The surface that the nanobody covers on its target, a CBS domain-containing protein from Bacillota, consists mostly of loops, together with a short piece of strand and a few helical residues. It mixes hydrophobic side chains with charged ones.

The target sequence is: MHSRFVTLNGDEEVGVALNTMNERRVNGAPVVDKDNNLIGIVVKHDLYKFLTERGRYPKYPLDRAMTYKVITATEDEDIVTVAKRLRRHDIMAVPVVDGLKVIGLVSLEDIVDYFINQNTNE

The starting nanobody (VHH) sequence is: QVQLVESGGGLVQAGGSLRLSCGASGTLSYNVILGWYRQASGKQRELVASIIFSGYTKYADSVKGRFTISRDNAKNTVYLQMNSLKPEDTAVYYCKAESMLRDDENEYWGQGTQVTVSS

Backbone model:
């Protein structure tokens, strides 16, 4: 269950997105359109790298720097399956989607916490 | 199973225009990335342009401002409008469909259509 998470809009500026990610203390975020449909993903490292290239400025649209292909999960997936997906792709979190609607986020921290709680009875 | 068929290629003089079409047989879901790639003789296949269902697009730097990708979801068709063509745009152009979701690794390619730009 993932009631709080950060999403970014594809139309916002790269500099604004970096500020949001720094303020919210996240290293990556799904990018959505105005209807909350998933359109891509960004990681903070890639945004900084984007800005080091010649002719690129913080006012560039985020959609220029995002990646369209996104590893996702659905609500009904087994947590071990999601954990294996995170490890297979060497990523720290995945958006939870219903179709393309972003409804949450699952992180490695969330999965670790789940297994800690699962094993407290034994 | 999806089949992609390109059309609209041909010979054109530098400065001219062409419009490529790629029709899909079969069902494409809304989570599909549609794109155009090209391969010049002796070179690696490279992305030219891509589009997702929401209408966001990406372009190679070499074609920005000259090429426009669009899609007609009712006809299962993606288009590439190529303006101000240069001899360097000469290549076989391929249509690609792939899932936006990485854990669905299926991808589909068309057979290609030749574009030749004469100087």
């Amino acid at each position: 269950m993932h009631s709080r998470f950060v999403t970014l809009n594809g139309d916002e500026e790269v500099g604004v997105a970096l500020n949001t990610m720094n303020e919210r203390r996240v290293n990556g975020a799904p990018v959505v359109d105005k209807d909350n449909n998933l359109i891509g993903i960004v990681v903070k490292h890639d945004l900084y790298k984007f800005l080091t290239e010649r002719g690129r400025y913080p006012k560039y649209p985020l959609d220029r720097a995002m990646t369209y292909k996104v590893i996702t999960a659905t609500e009904d997936e087994d947590i071990v399956t999601v954990a294996k997906r995170l490890r297979r792709h060497d990523i720290m979190a995945v958006p939870v989607v219903d179709g393309l609607k972003v409804i949450g986020l699952v992180s490695l921290e969330d999965i670790v916490d789940y297994f800690i709680n699962q094993n407290t009875n034994e | 199973q999806v089949q992609l068929v390109e059309s609209g290629g041909g010979l054109v003089q530098a400065g001219g225009s062409l419009r490529l079409s790629c029709g899909a047989s079969g069902t494409l879901s809304y989570n599909v990335i549609l794109g155009w790639y090209r391969q010049a003789s002796g070179k690696q296949r490279e992305l030219v342009a891509s589009i997702i269902f929401s209408g966001y697009t990406k372009y190679a730097d070499s074609v920005k401002g000259r090429f426009t990708i669009s899609r007609d979801n009712a006809k299962n068709t993606v288009y590439l409008q190529m303006n101000s063509l240069k001899p360097e745009d000469t290549a076989v152009y391929y249509c690609k469909a792939e899932s936006m979701l990485r854990d669905d690794e299926n991808e589909y390619w068309g057979q290609g259509t030749q574009v030749t730009v004469s100087s």

All structures and effects on binding described here are computed predictions, not laboratory measurements. Numbering is sequential along each chain rather than by an antibody scheme. Each candidate is made from the baseline, the best design so far.

The first candidate carries D103G in CDR3, where Asp103 forms a salt bridge with target Arg85. If tested, it should come out behind the baseline, and it is set aside. No reliable binding pose emerges, possibly because glycine removes the charge and loosens the loop.

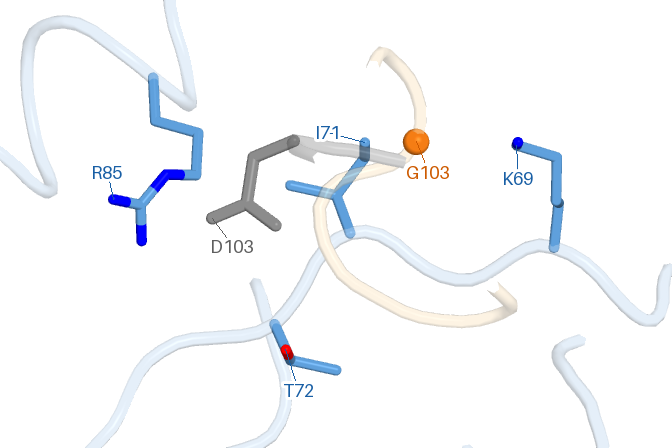
D103G is overlaid on the baseline pose near target Ile71 and Arg85, with the old side chain gray, the new residue orange and the target blue. Dashes in these pictures mark polar contacts in a single prediction; the text counts only contacts that most of the models share.

S54R replaces a CDR2 serine that hydrogen-bonds to target Asp33. The predicted direction for binding is downward, so serine stays. The complex cannot be modelled with confidence; although arginine could pair with aspartate, it may be too long for this site.

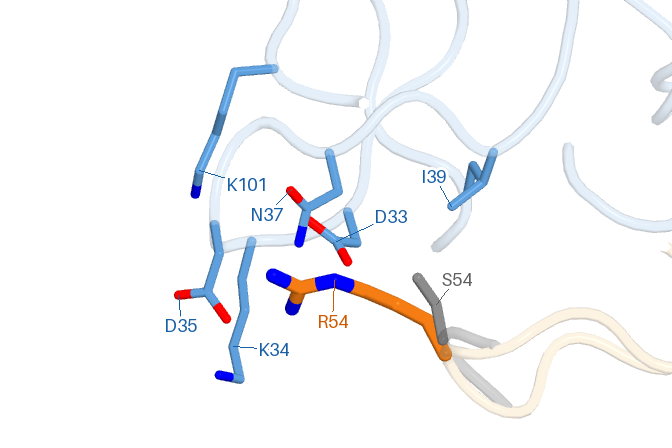
S54R is overlaid on the baseline pose beside target Asp33, Asp35 and Asn37.

Also in CDR2, S50D alters a serine that only grazes target Tyr68. Following this mutation, predicted binding is reduced, and the baseline stands. The nanobody's placement becomes uncertain, perhaps because a carboxylate is costly to bury without a positive partner.

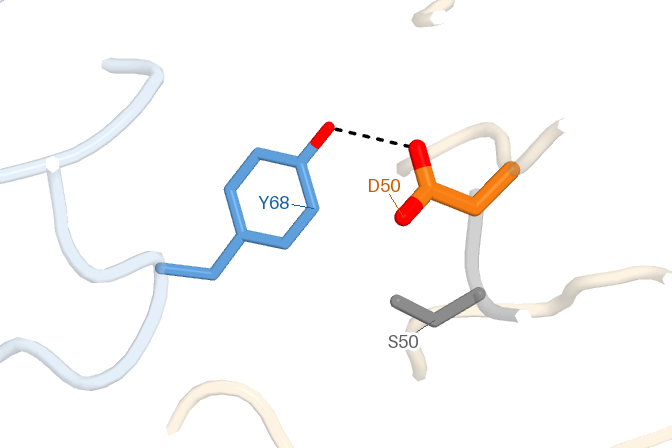
S50D is shown beside target Tyr68.

The next candidate combines I52L and Y56W in CDR2. Ile52 rests against target Ile39 and Tyr68. Binder Tyr56 contacts target Gly10, Ile39, Asp63, Met66 and Tyr68, with a hydrogen bond to Asp11 and a backbone hydrogen bond to Tyr68. Judged against the baseline, the pair confers improved predicted binding, and both mutations are carried forward.

Leu52 keeps the contact with target Ile39, while Trp56 lies against target Gly10, Asp11, Ile39 and Asp63 and hydrogen-bonds to the last. Binder Ser54, Asp61 and Met100 gain contacts with target Asn37, Arg64 and Leu100, respectively. Several contacts with target Tyr68 disappear, as does that of binder Asn31 with target Leu100. The broad indole may suit this partly polar patch, but neither mutation can be credited alone.

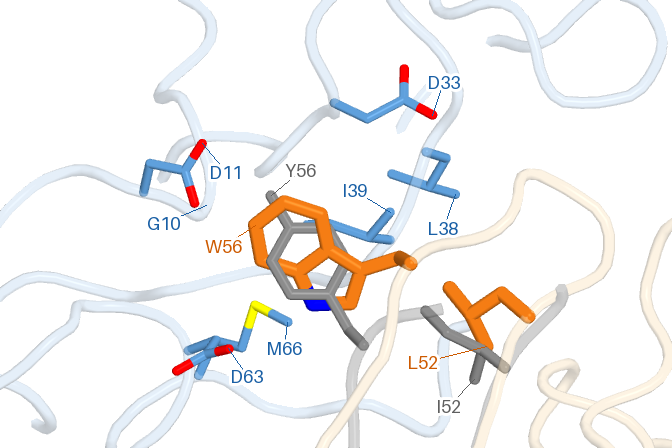
I52L and Y56W are shown with target Gly10, Asp11, Ile39 and Asp63.

D103N changes binder Asp103, which now only brushes target Ile71 and His89. In a test, it should fall far behind the baseline, and it is dropped. No dependable pose is found. Such faint contacts do not explain the loss, although the results with glycine and asparagine together suggest that the negative charge matters.

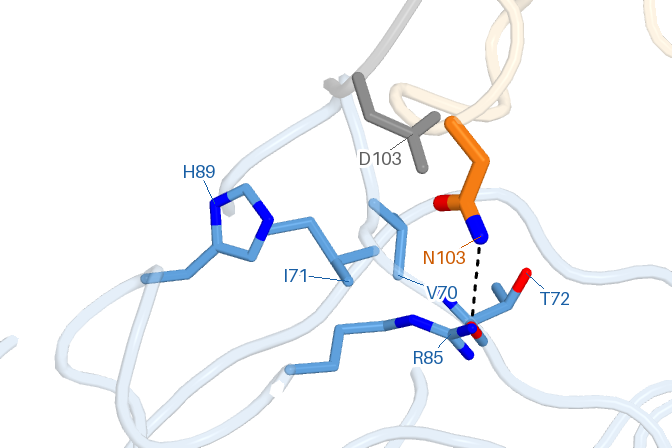
D103N is shown near target Ile71, Arg85 and His89.

K58L replaces a CDR2 lysine lying against target Tyr68. Expected binding moves sharply downward, so lysine is retained. The model settles on no clear arrangement, and the shorter, branched leucine may be unable to mimic a flexible, charged chain beside the aromatic ring.

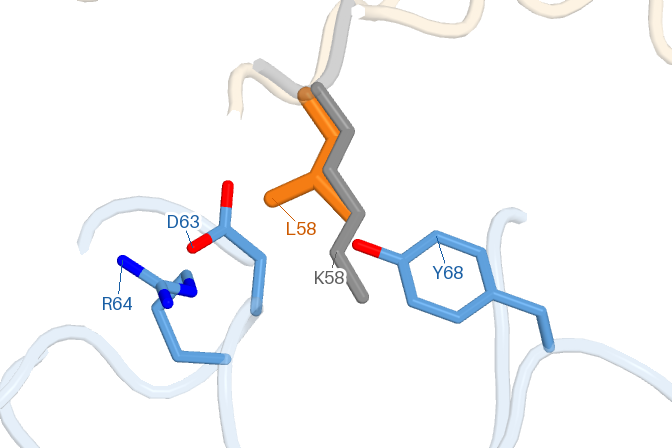
K58L is shown with target Asp63, Arg64 and Tyr68.

In CDR3, L101I alters a leucine in marginal contact with target Lys69, Val70 and Thr72. After this mutation, computed binding is reduced, and leucine stays. The pose is uncertain; branching nearer the backbone might disturb the neighbouring residues that hydrogen-bond to the target.

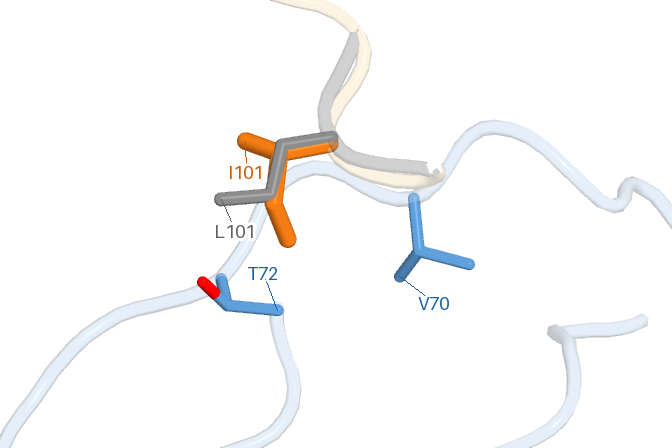
L101I is shown beside target Val70 and Thr72.

M100D changes a CDR3 methionine that nestles among target Leu38, Ile39, Val70 and Leu100 and shares a main-chain hydrogen bond with Val70. Relative to the baseline, it confers greatly diminished binding in the model and is discarded. No convincing complex forms, probably because a short, charged side chain is poorly accommodated in this hydrophobic patch.

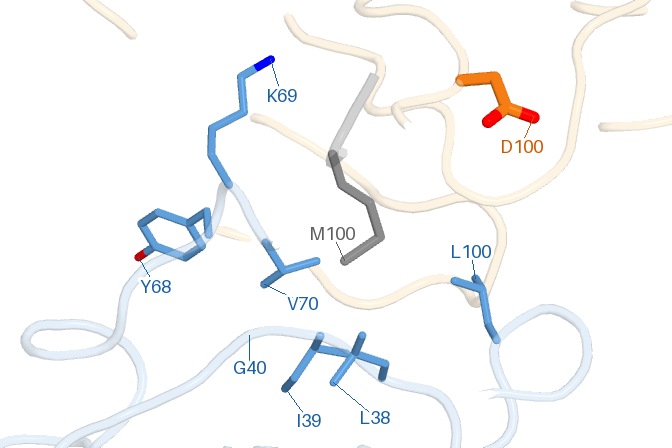
M100D is overlaid on the baseline pose among target Leu38, Ile39, Val70 and Leu100.

S99T adds a methyl group to binder Ser99, which makes a backbone hydrogen bond to target Lys69. If tested, it should finish well behind the baseline, so it is not kept. The prediction offers no trustworthy pose. A backbone contact does not account for this, though threonine's branching could alter the shape of CDR3.

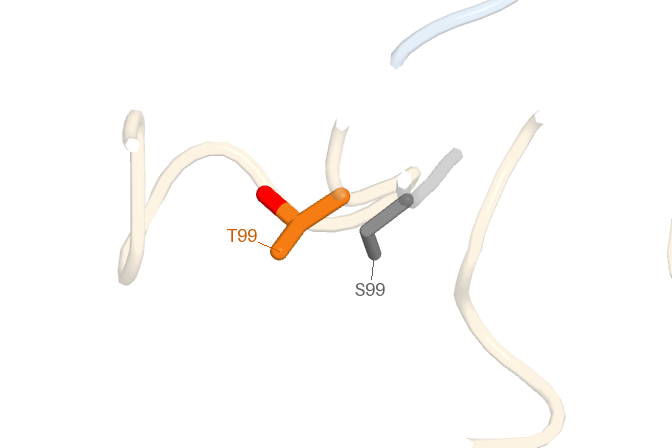
S99T is shown with no target residue near enough to draw.

Another candidate pairs Y30L with S54R. In CDR1, Tyr30 leans on target Gly99 and Leu100, while binder Ser54 hydrogen-bonds to target Asp33 and touches Asn37. The predicted trend is steeply downward, and neither mutation is retained. The binding geometry is unresolved. Since S54R was unfavourable alone, it is a plausible cause, and the effect of Y30L remains unknown.

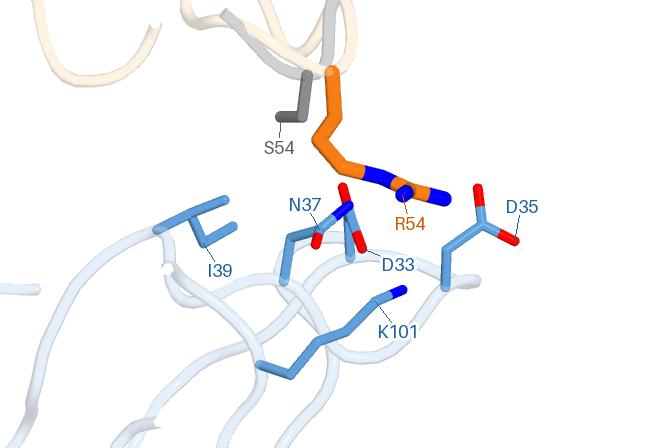
S54R is overlaid on the baseline pose near target Asp33, Asn37 and Ile39.

R102L replaces a CDR3 arginine that lies along target Lys69 and Ile71 and shares a main-chain hydrogen bond with Val70. Following the mutation, predicted binding is essentially unaltered, and the baseline keeps arginine. Leucine preserves these contacts and adds target His89. Binder Phe53 gains contact with target Leu100 as binder Met100 loses it, and the salt bridge from binder Glu98 to target Lys69 disappears. Position 102 seems to contribute through its backbone and aliphatic surface more than its charge.

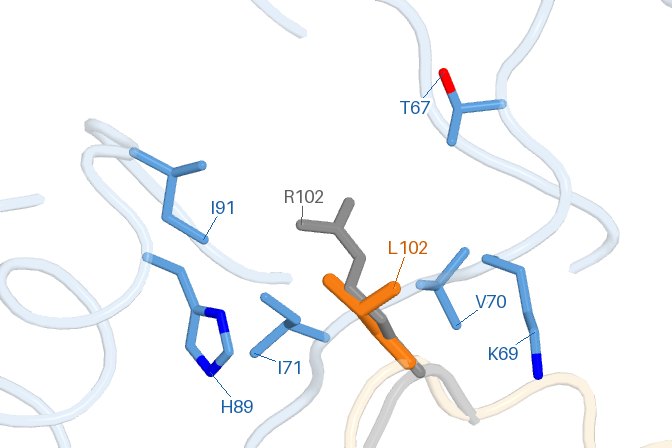
R102L is shown with target Lys69, Val70, Ile71 and His89.

K58N puts a small amide in place of the binder lysine that rests on target Tyr68. Judged against the baseline, it confers diminished predicted binding and is set aside. Asn58 makes no stable target contact, although binder Ile33 regains contact with target Tyr68. Like leucine, asparagine may lack the reach or charge that suits this position.

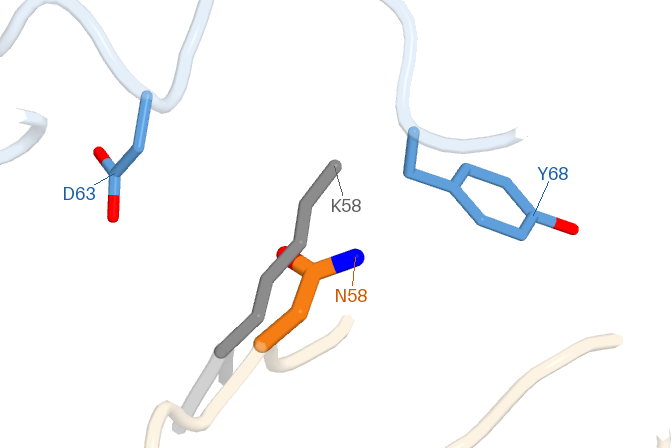
K58N is shown near target Asp63 and Tyr68.

In CDR1, N31F replaces an asparagine that has no persistent contact with the target. If tested, it should come out far ahead, and it becomes the baseline. Phe31 packs against target Leu100, binder Ile33 meets target Tyr68, and binder Asp103 forms a salt bridge with target Arg88. Covering the hydrophobic leucine with an aromatic ring is the likely benefit. It comes despite the loss of the links from binder Ser54, Lys58 and Glu98 to target Asp33, Tyr68 and Lys69, respectively.

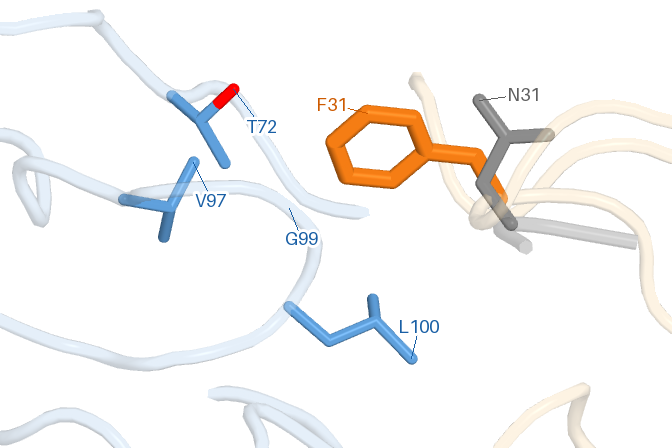
N31F is shown with target Val97, Gly99 and Leu100.

S54P and L101Y are then made together. Binder Ser54 touches target Asn37, and binder Leu101 skims target Lys69, Val70 and Thr72. The direction of modelled binding is strongly downward, and both are dropped. The nanobody cannot be placed reliably. Proline could distort CDR2 and tyrosine could crowd CDR3, but their effects cannot be separated.

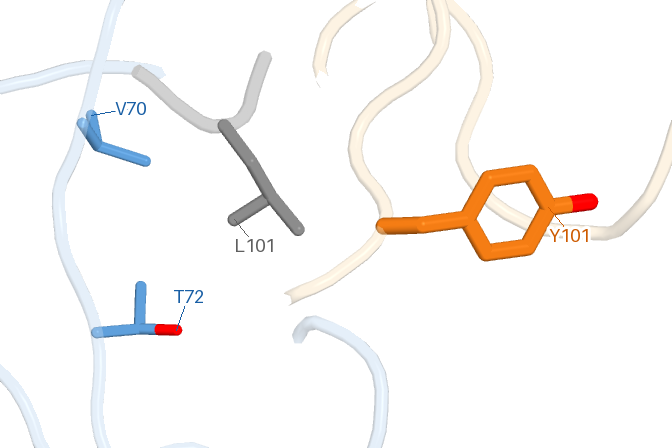
L101Y is overlaid on the baseline pose beside target Val70 and Thr72.

S54G removes the binder side chain that contacts target Asn37. With this mutation, expected binding is greatly reduced, so serine remains. No well-defined pose results, which suggests that smallness alone is insufficient and that glycine may leave CDR2 too flexible.

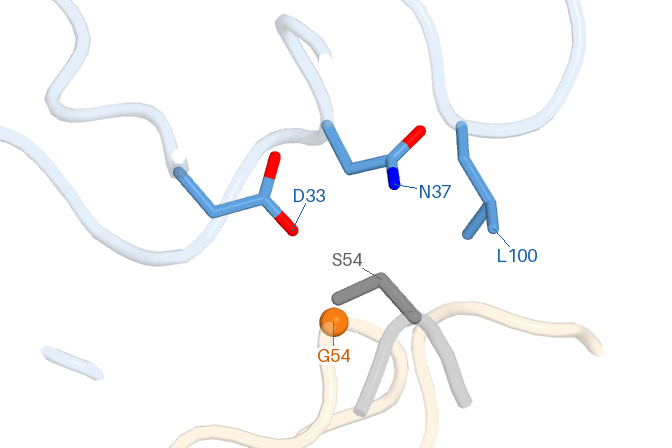
S54G is shown with target Asp33, Asn37 and Leu100.

Y30I exchanges the CDR1 tyrosine on target Gly99 and Leu100 for a branched aliphatic residue. Compared with the baseline, it confers improved predicted binding and is carried forward. Ile30 touches the same residues, while binder Glu98 recovers its salt bridge with target Lys69 and binder Asp103 loses its bridge with target Arg88. A compact side chain may fit better beside binder Phe31, although the contacts do not establish this.

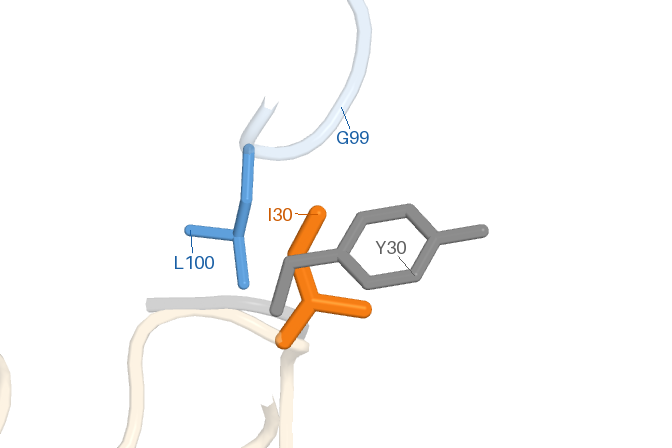
Y30I is shown against target Gly99 and Leu100.

S54G is made again on this baseline, where binder Ser54 still touches target Asn37. If tested, it should trail the baseline by a wide margin, and it is not adopted. The pose is again indeterminate, consistent with a role for serine in shaping the loop.

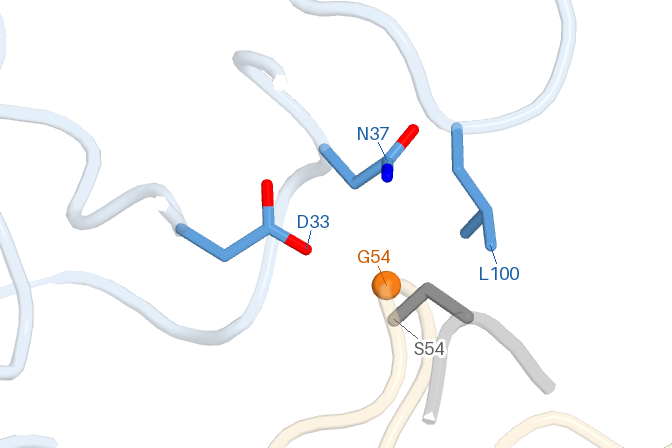
S54G is overlaid on the baseline pose near target Asp33, Asn37 and Leu100.

The best design overall carries Y30I, N31F, I52L and Y56W. Its interface is modelled with confidence, and it is predicted to bind far better than the starting nanobody.

Its sequence is: QVQLVESGGGLVQAGGSLRLSCGASGTLSIFVILGWYRQASGKQRELVASILFSGWTKYADSVKGRFTISRDNAKNTVYLQMNSLKPEDTAVYYCKAESMLRDDENEYWGQGTQVTVSS

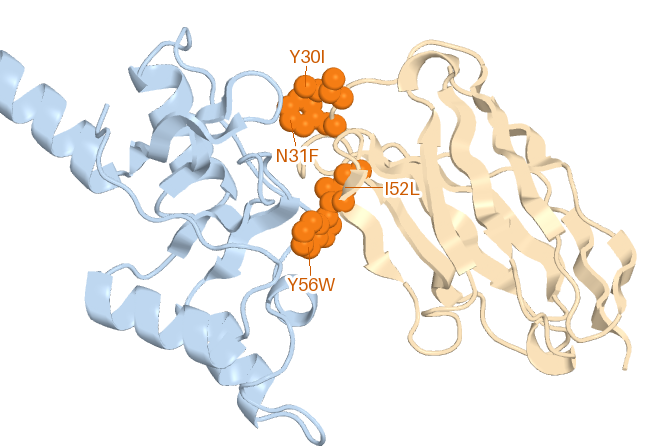
The final complex is shown with the target pale blue, the binder pale orange and the side chains that differ from the start as orange spheres.

For this target, the predictions favour hydrophobic coverage from all three CDRs. In CDR1, a compact aliphatic residue at 30 and an aromatic one at 31 cover target Leu100. In CDR2, Leu52 and Trp56, supported only as a pair, cover target Ile39 and its surroundings. In CDR3, the nonpolar Met100 meets target Leu38 and Ile39, while backbone hydrogen bonds from binder positions 99, 100 and 102 hold the loop along target Lys69 and Val70. Binder Asp61 and Glu98 add salt bridges to target Arg64 and Lys69.

The predictions also favour keeping the binder's serines at 54 and 99, lysine at 58, leucine at 101 and aspartate at 103, which in the final model hydrogen-bonds to target His89. Binder position 102 accepts either arginine or leucine. The changes they disfavour are an aspartate at 50 or 100, arginine or glycine at 54, branching next to the backbone at 99 or 101, and neutral replacements at 58 or 103.